Substitutions in an antibody Fv against a Thiothrix DUF2188 protein

The target is a DUF2188 domain-containing protein from Thiothrix.

Target sequence: MNRTYSVYHDGVELLETESRRQAIQLAKAKADEWQAAIHIYENDEITGDQWLIMRVEPTQGKEVSP

Starting Fv, numbered sequentially along each chain: VH: QVQLQESGPGLVKPSETLSLTCTVSGGSINEDGDSWGWIRQPPGKGLEWIGSIYFGGTTYYNPSLKSRVTISVDTSKNQFSLKMNSMTAADTAVYYCARGREFRYYYSRGPLTVLFDYWGQGTLVTVSS VL: QSALTQPPSVSGAPGQRVAISCTGSSAYIGAGNNVHWYQQLPRTAPKLLIYGNSKRRSGVPDRFSGSQSGTSASLVITGLQPEDEADYFCQSYDSSISVVVFGTGTKVTVL

Predicted structure:
Amino acid sequence: MNRTYSVYHDGVELLETESRRQAIQLAKAKADEWQAAIHIYENDEITGDQWLIMRVEPTQGKEVSP
Amino acid sequence: QVQLQESGPGLVKPSETLSLTCTVSGGSINEDGDSWGWIRQPPGKGLEWIGSIYFGGTTYYNPSLKSRVTISVDTSKNQFSLKMNSMTAADTAVYYCARGREFRYYYSRGPLTVLFDYWGQGTLVTVSS
Amino acid sequence: QSALTQPPSVSGAPGQRVAISCTGSSAYIGAGNNVHWYQQLPRTAPKLLIYGNSKRRSGVPDRFSGSQSGTSASLVITGLQPEDEADYFCQSYDSSISVVVFGTGTKVTVL
């Protein structure tokens, strides 16, 4: 059975995808862009339950040169 | 299966600080979606949420207790802890630790919620001189 | 000083139906908030029974059911059994301030 993932900011769903990688990538980008926590839920399409699996926080606001 | 067990002193003198620890087994406190909570129950009375901590250190506290409560995590020991300052007789209660889960119901589009799906046995803390 | 009010006690004979109400402000029950229910058997820790208003946790008998309407939630036990004698608590969450609230609790007595 395929799992889907929902990416949320402040109660608003930004994306629903079958790709965990895509969900994480968007969440990291938006957390940095908006300086806010972005939440990822795993969806059970049969029951309709959405369970939090990840809280993505912004990285530090300062660029680090290699 | 996740199991939780409280440990700490059963007797605390008035004005002293309560320090309790919850040991988690059968699962990791490092799971990025879970929260870890403390709930208390005075003898013969109802449940009062004290506070919760998420992986990464973010804490939420009952506003009525926030000024004297600290919750922390020790990932190396798979434990989380409660400190409560300035104990009084009114703080005599059974103290529970619990795992919190954040949940939404896709079809309702309602706000998120938190529930506690695993609880420790509880430990009685008596505040007496 | 709970924001969620329950009757202090209800009772019934074996086989009967009992209902436990949980009422609160619209911040806790209205506006689509989810209500969860816990059973606390004598001298034991609470145990999650019903979540998301009406969903039974795995292993919970189907004689337990939950519902929510308006600013009230309800837990119903049909076919009441002696082992159902316990305290029952509703619980909600105010996501705007990240606060968990338990109901005042209801003692169920089996006659």

Every structure and binding verdict here is a computed prediction, not a measurement.

Mutant 1. For heavy-chain G33L and Y105H with light-chain Y51H, the predicted verdict is strongly unfavorable against the parent, meaning the best design so far. In the parent, heavy-chain G33 forms a backbone hydrogen bond with target I53, and heavy-chain Y105 rests on target G48. Light-chain Y51 hydrogen-bonds to target D49 and lies against target W51. The mutant cannot be placed reliably, but so close a backbone approach may leave no room for leucine.

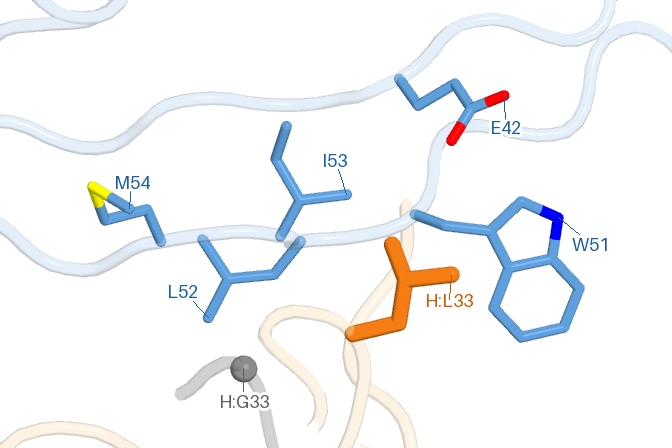
Heavy-chain G33L near target L52, I53 and M54, with the old side chain gray, the new one orange and the target's residues blue. Dashes in these pictures mark polar contacts in a single prediction; a bond that most other predictions lack is treated as absent in the text.

Mutant 2. As a result of heavy-chain Y105S and Y107F with light-chain I97V, predicted affinity rises greatly. Heavy-chain S105 only grazes target G48 and Q50. Heavy-chain F107 gives up tyrosine's hydrogen bond to the target E45 backbone and lies against target T47 as well as G48, suggesting that the ring matters more than the hydroxyl. Light-chain position 97 has no lasting contact before or after. No one substitution can be credited, and all three pass into the new parent.

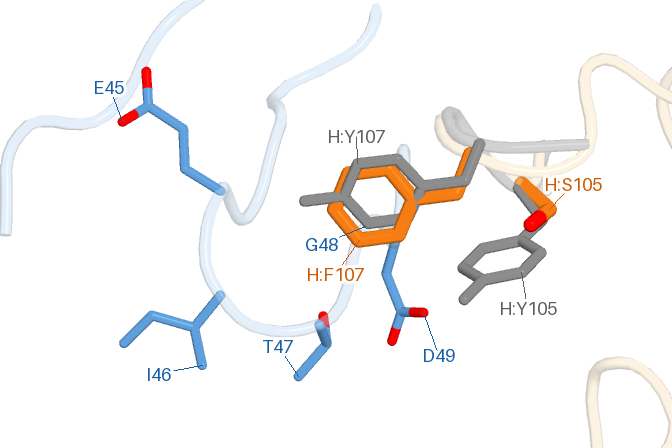
Heavy-chain Y107F and Y105S beside target residues E45 to D49.

Mutant 3. Heavy-chain R104E, Y106E and R109T are predicted to weaken binding severely, and no dependable complex emerges. The parent's CDR-H3 pairs its backbone with a target strand, R104 with target Q50 and Y106 with target G48. The arginine also lies against target Y8 and Y41, and the tyrosine hydrogen-bonds to target E16. Heavy-chain R109 has no stable contact. Glutamates are plausibly repelled by this acidic region.

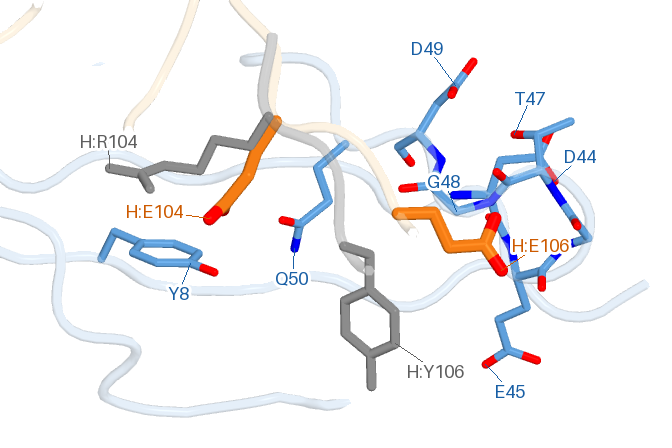
Heavy-chain R104E and Y106E, overlaid on the parent's pose, near target Y8, G48 and Q50.

Mutant 4. Heavy-chain G33L, Y60A and R101V: predicted binding deteriorates sharply from the parent, with no settled pose. The parent's G33 just brushes target L52, I53 and M54, its Y60 hydrogen-bonds to target R55, and its R101 lies against target W51. Alanine cannot make that hydrogen bond, valine lacks arginine's reach, and leucine may again crowd the strand.

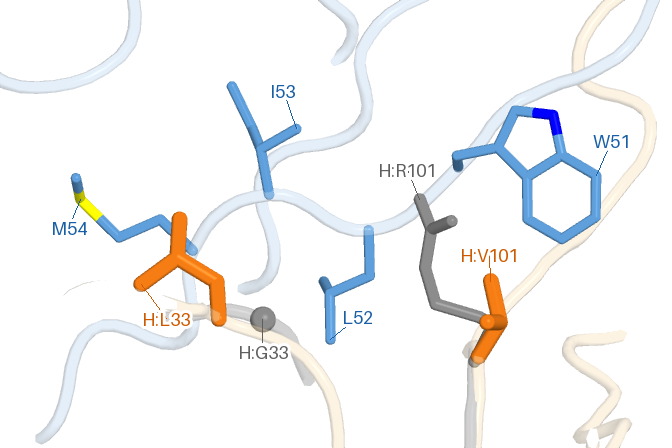
Heavy-chain G33L and R101V, overlaid on the parent's pose, beside target residues W51 to M54.

Mutant 5. With heavy-chain Y54I, R104T and Y106D in place, the target is predicted to be engaged far worse than by the parent. Heavy-chain I54 still rests on target R55. Heavy-chain T104 keeps the backbone pairing but loses target Y8, and D106 forfeits target E16 and G48, merely skimming target Q50. The pose shifts: heavy-chain G33 regains its bond to target I53, while E102 loses target H39 and Y41. The shorter CDR-H3 side chains seem unable to span this surface.

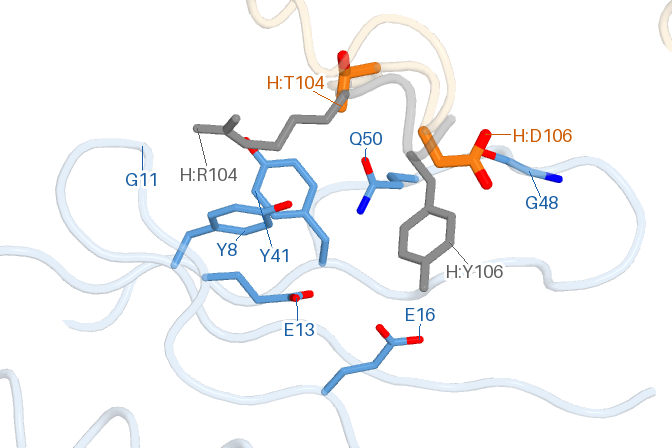
Heavy-chain R104T and Y106D with target Y8, E16, Y41, G48 and Q50.

Mutant 6. For heavy-chain D34I, E102D and L112Y, the predicted effect on binding is favorable. Heavy-chain D102 retains its backbone pairing and packing with target L52, although it drops glutamate's hydrogen bonds to target H39 and Y41. Neighboring heavy-chain R101 gains a hydrogen bond to the target L52 backbone. Heavy-chain position 34 stays without a steady contact, and position 112 still only grazes target Y41. The new bond may help, but the contacts do not fully explain the gain. This mutant becomes the parent.

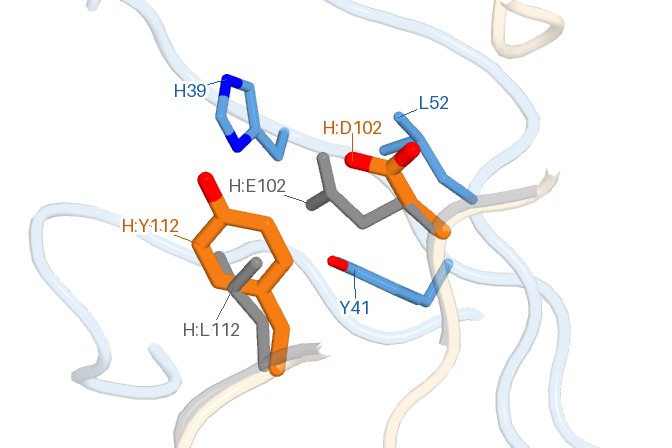
Heavy-chain E102D and L112Y near target H39, Y41 and L52.

Mutant 7. For heavy-chain D102A, Y106L and Y112L, the predicted verdict is strongly unfavorable. Heavy-chain A102 and L106 preserve the backbone pairing, and L112 settles against target Y41. However, L106 loses both the hydrogen bond and the packing with target E16. Heavy-chain R101 loses its bond to target L52, and T58 leaves target R55. Backbone pairing alone appears insufficient.

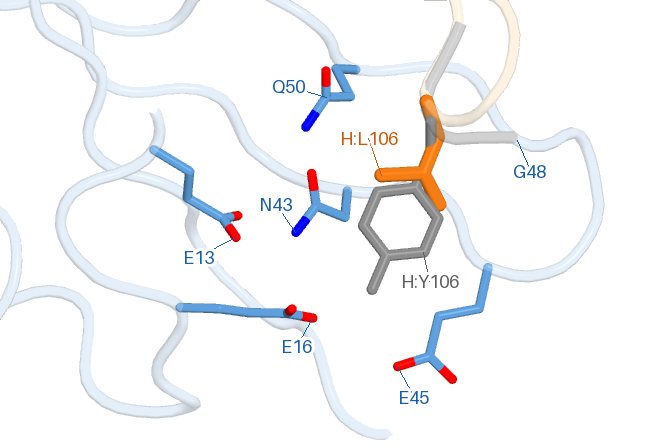
Heavy-chain Y106L with target E16, G48 and Q50.

Mutant 8. As a result of heavy-chain D32Y, R101L and D102P, much predicted affinity is lost, and the pose is uncertain. The parent's D32 lies against target M54 and hydrogen-bonds to the target R55 backbone, while its R101 and D102 both bond to the target L52 backbone. Leucine has no polar tip and proline no backbone NH, so the hold on this strand plausibly suffers.

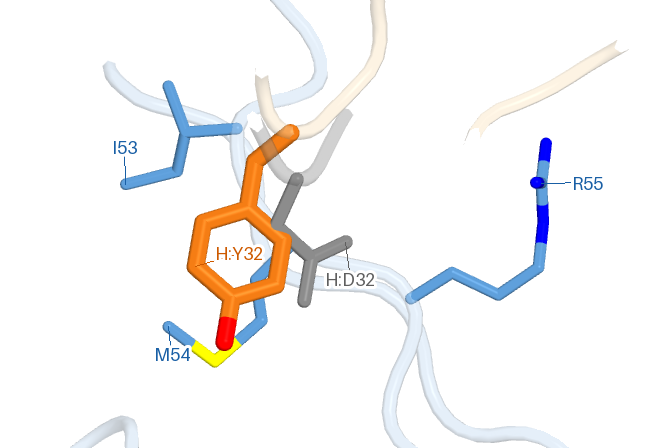
Heavy-chain D32Y beside target I53, M54 and R55.

Mutant 9. Heavy-chain G33P, D102L and F107D are predicted to weaken binding greatly, leaving no trustworthy pose. Proline stiffens CDR-H1 where glycine skims target residues L52 to M54, and leucine replaces the small polar residue paired with target L52. Aspartate removes the ring from target T47 and G48 and adds charge near the target's acidic residues. Any of these could be responsible.

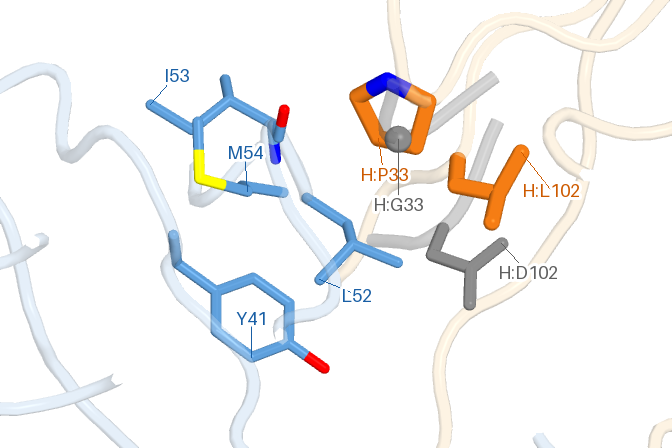
Heavy-chain D102L and G33P near target Y41, L52, I53 and M54.

Mutant 10. Heavy-chain D32Y, R101V and Y106Q: predicted binding falls far below the parent's. Heavy-chain Y32 and V101 still lie against target M54 and W51, respectively, but the hydrogen bonds to the target R55 and L52 backbones disappear. Heavy-chain T58 also leaves target R55. Heavy-chain Q106 keeps the hydrogen bond to target E16 without packing against it, so preserving that bond is not enough in this combination.

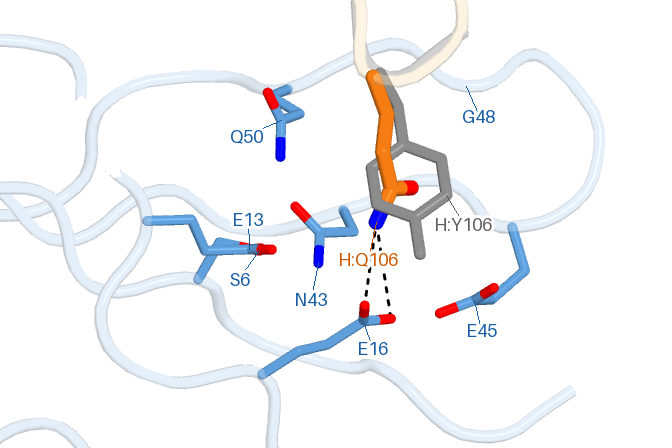
Heavy-chain Y106Q with target E16, G48 and Q50.

Mutant 11. With heavy-chain Y54D and Y106R and light-chain K55L in place, the target is predicted to be engaged far worse than by the parent. Heavy-chain D54 trades packing for a salt bridge with target R55. Heavy-chain R106 forms salt bridges with target E13, E16 and E45 and a hydrogen bond to target S6. Light-chain L55, however, loses lysine's salt bridge to target D49 and its bond to the target T47 backbone. Heavy-chain F55 now meets target R55, but D32 and T58 lose their contacts. The new charge pairs, perhaps costly to strip of water, apparently cannot offset these losses.

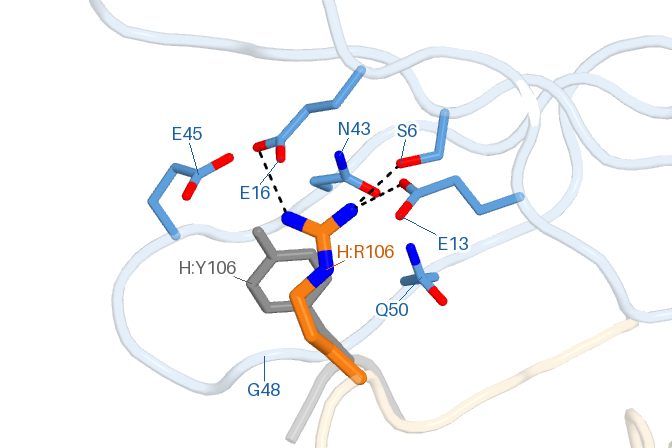
Heavy-chain Y106R among target S6, E13, E16 and E45.

Mutant 12. For heavy-chain R101K, F103V and L115G, the predicted effect is strongly unfavorable, and no reliable complex forms. All three parent residues lie against target W51, with F103 also meeting target D49. Lysine keeps the charge but lacks arginine's flat guanidinium group, while valine and glycine remove nonpolar bulk. Together they probably dismantle the pocket around the tryptophan.

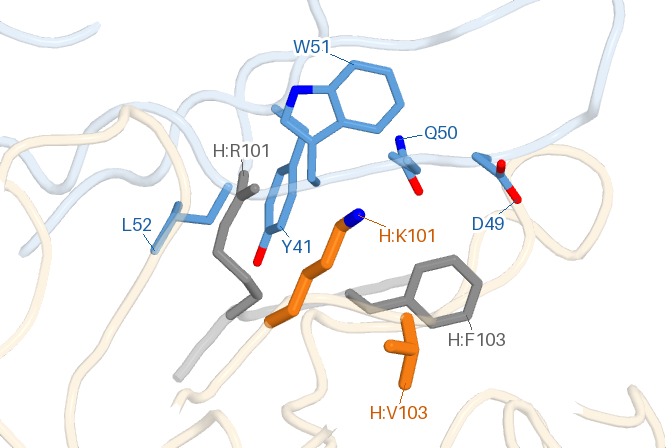
Heavy-chain F103V and R101K near target D49, W51 and L52.

Mutant 13. For heavy-chain R101L, S105N and Y106L, the predicted verdict is unfavorable, though the drop is more moderate. Heavy-chain L101 stays on target W51 but loses the bond to target L52, and N105 makes only glancing contact, as serine does. Heavy-chain L106 loses target E16 while gaining packing on target N43 and E45 and a hydrogen bond from its backbone to target Q50, which may partly compensate. Heavy-chain F107 slips off target T47.

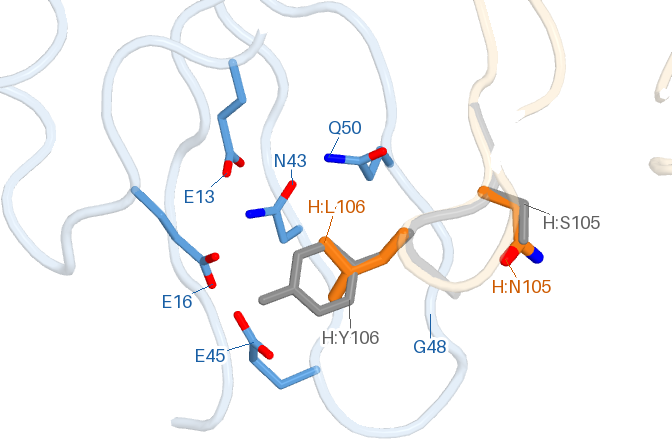
Heavy-chain Y106L and S105N with target E16, N43, E45, G48 and Q50.

Mutant 14. As a result of heavy-chain D102R, F103M and R104N, predicted affinity drops steeply, and the pose is unresolved. This stretch of the parent runs along target residues D49 to L52. Arginine reverses the charge beside heavy-chain R101, methionine removes the ring from target W51, and asparagine is probably too short to reach target Y8.

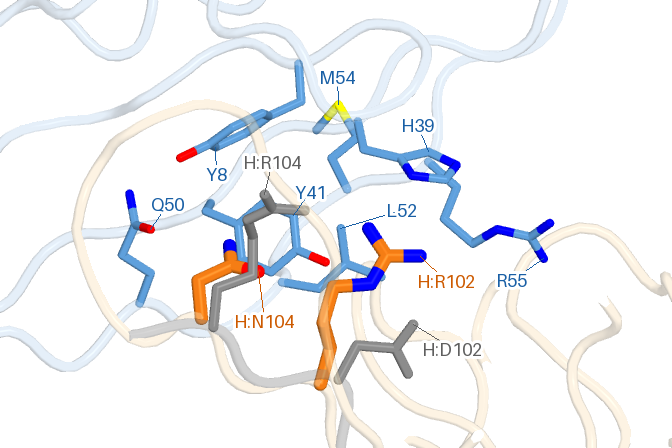
Heavy-chain R104N and D102R, overlaid on the parent's pose, near target Y8, Y41, Q50 and L52.

Mutant 15. Heavy-chain D32L, R104Y and L115F are predicted to weaken binding severely, with no convincing pose. Leucine cannot reproduce aspartate's hydrogen bond to the target R55 backbone. Rigid rings may fit poorly where arginine lies along target Y8 and Y41 and where leucine meets target W51. With mutant 12, this hints that heavy-chain position 115 needs a residue of intermediate size.

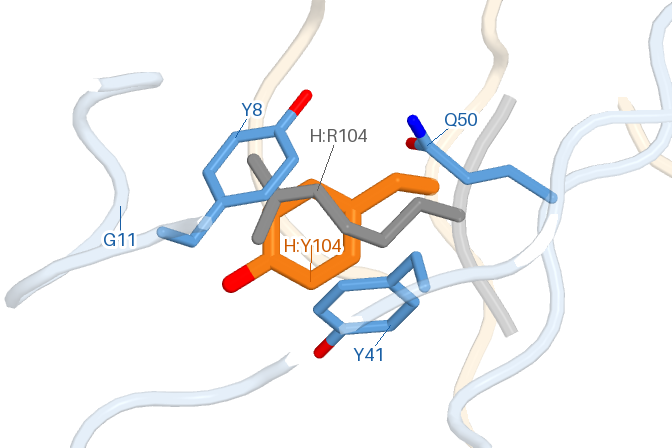
Heavy-chain R104Y near target Y8, Y41 and Q50.

Mutant 16. Heavy-chain Y54K, R104T and Y112N: predicted binding deteriorates sharply from the parent. Heavy-chain K54 hardly reaches target R55, possibly because like charges repel, and heavy-chain T58 and Y60 lose that arginine too. Heavy-chain T104 again keeps the backbone pairing but misses target Y8, and R101 loses its bond to target L52. Heavy-chain N112, like tyrosine, only brushes target Y41.

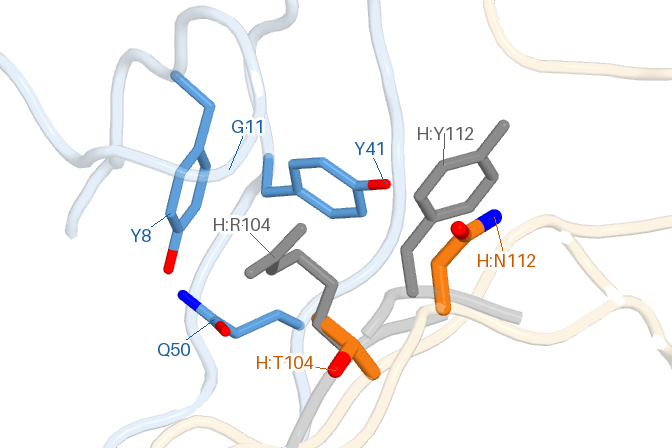
Heavy-chain R104T and Y112N with target Y8, Y41 and Q50.

Mutant 17. With heavy-chain G33R, R101V and D102S in place, the target is predicted to be engaged far worse than by the parent, and the Fv cannot be placed with confidence. Arginine adds bulk where glycine passes close to target I53, and valine has no side-chain group to bond to target L52. Serine could keep the backbone pairing, but its own effect cannot be separated.

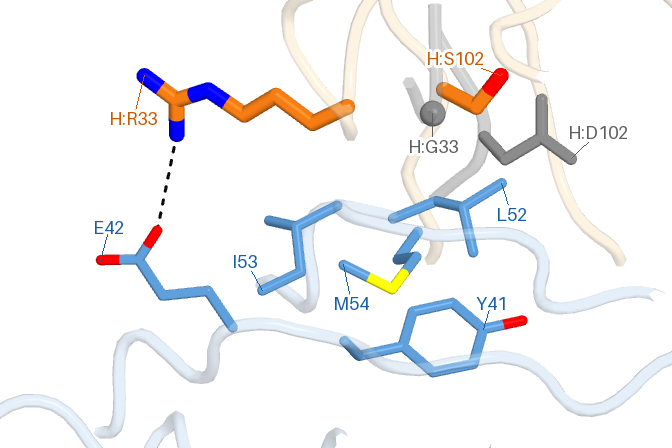
Heavy-chain G33R and D102S near target L52, I53 and M54.

The best design overall is mutant 6, which carries heavy-chain D34I, E102D, Y105S, Y107F and L112Y with light-chain I97V. It is predicted to bind far better than the starting Fv, and its interface is modeled with confidence.

Final sequence: VH: QVQLQESGPGLVKPSETLSLTCTVSGGSINEDGISWGWIRQPPGKGLEWIGSIYFGGTTYYNPSLKSRVTISVDTSKNQFSLKMNSMTAADTAVYYCARGRDFRSYFSRGPYTVLFDYWGQGTLVTVSS VL: QSALTQPPSVSGAPGQRVAISCTGSSAYIGAGNNVHWYQQLPRTAPKLLIYGNSKRRSGVPDRFSGSQSGTSASLVITGLQPEDEADYFCQSYDSSVSVVVFGTGTKVTVL

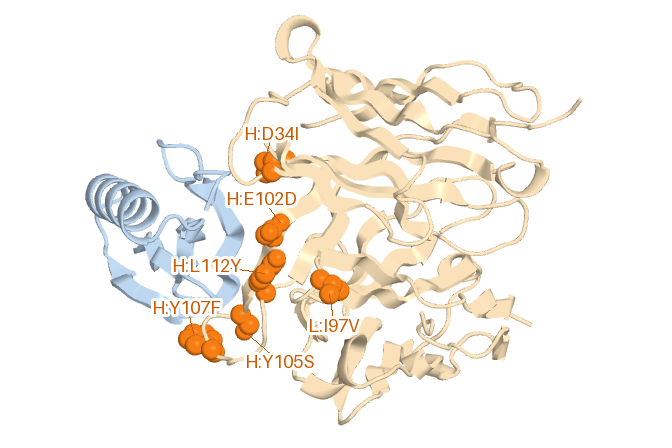
The whole final complex, with the target pale blue, the binder pale orange and the side chains that differ from the start as orange spheres.

The predictions favor a CDR-H3 that pairs its backbone with the target's strand, through heavy-chain positions 102, 104 and 106 opposite target L52, Q50 and G48. Because every mutant combines substitutions, the side-chain preferences are inferences. In the heavy chain they point to a short acidic residue at 102, a long arginine at 104 reaching target Y8 and Y41, and a tyrosine at 106 that both packs against and hydrogen-bonds to target E16. Small serine at 105 and a phenylalanine ring at 107 suit the turn around target T47 and G48.

Target W51 is best enclosed by heavy-chain R101, F103 and L115 with light-chain Y51, and target D49 is met by light-chain Y51 and positively charged K55. Target M54 and R55 are held by heavy-chain D32, Y54, T58 and Y60, a mix of packing and hydrogen bonds. The predictions argue against replacing heavy-chain G33 with anything bulky or rigid, shortening R101 or R104, placing acids at heavy-chain positions 104, 106 or 107, or giving up established contacts in exchange for new salt bridges.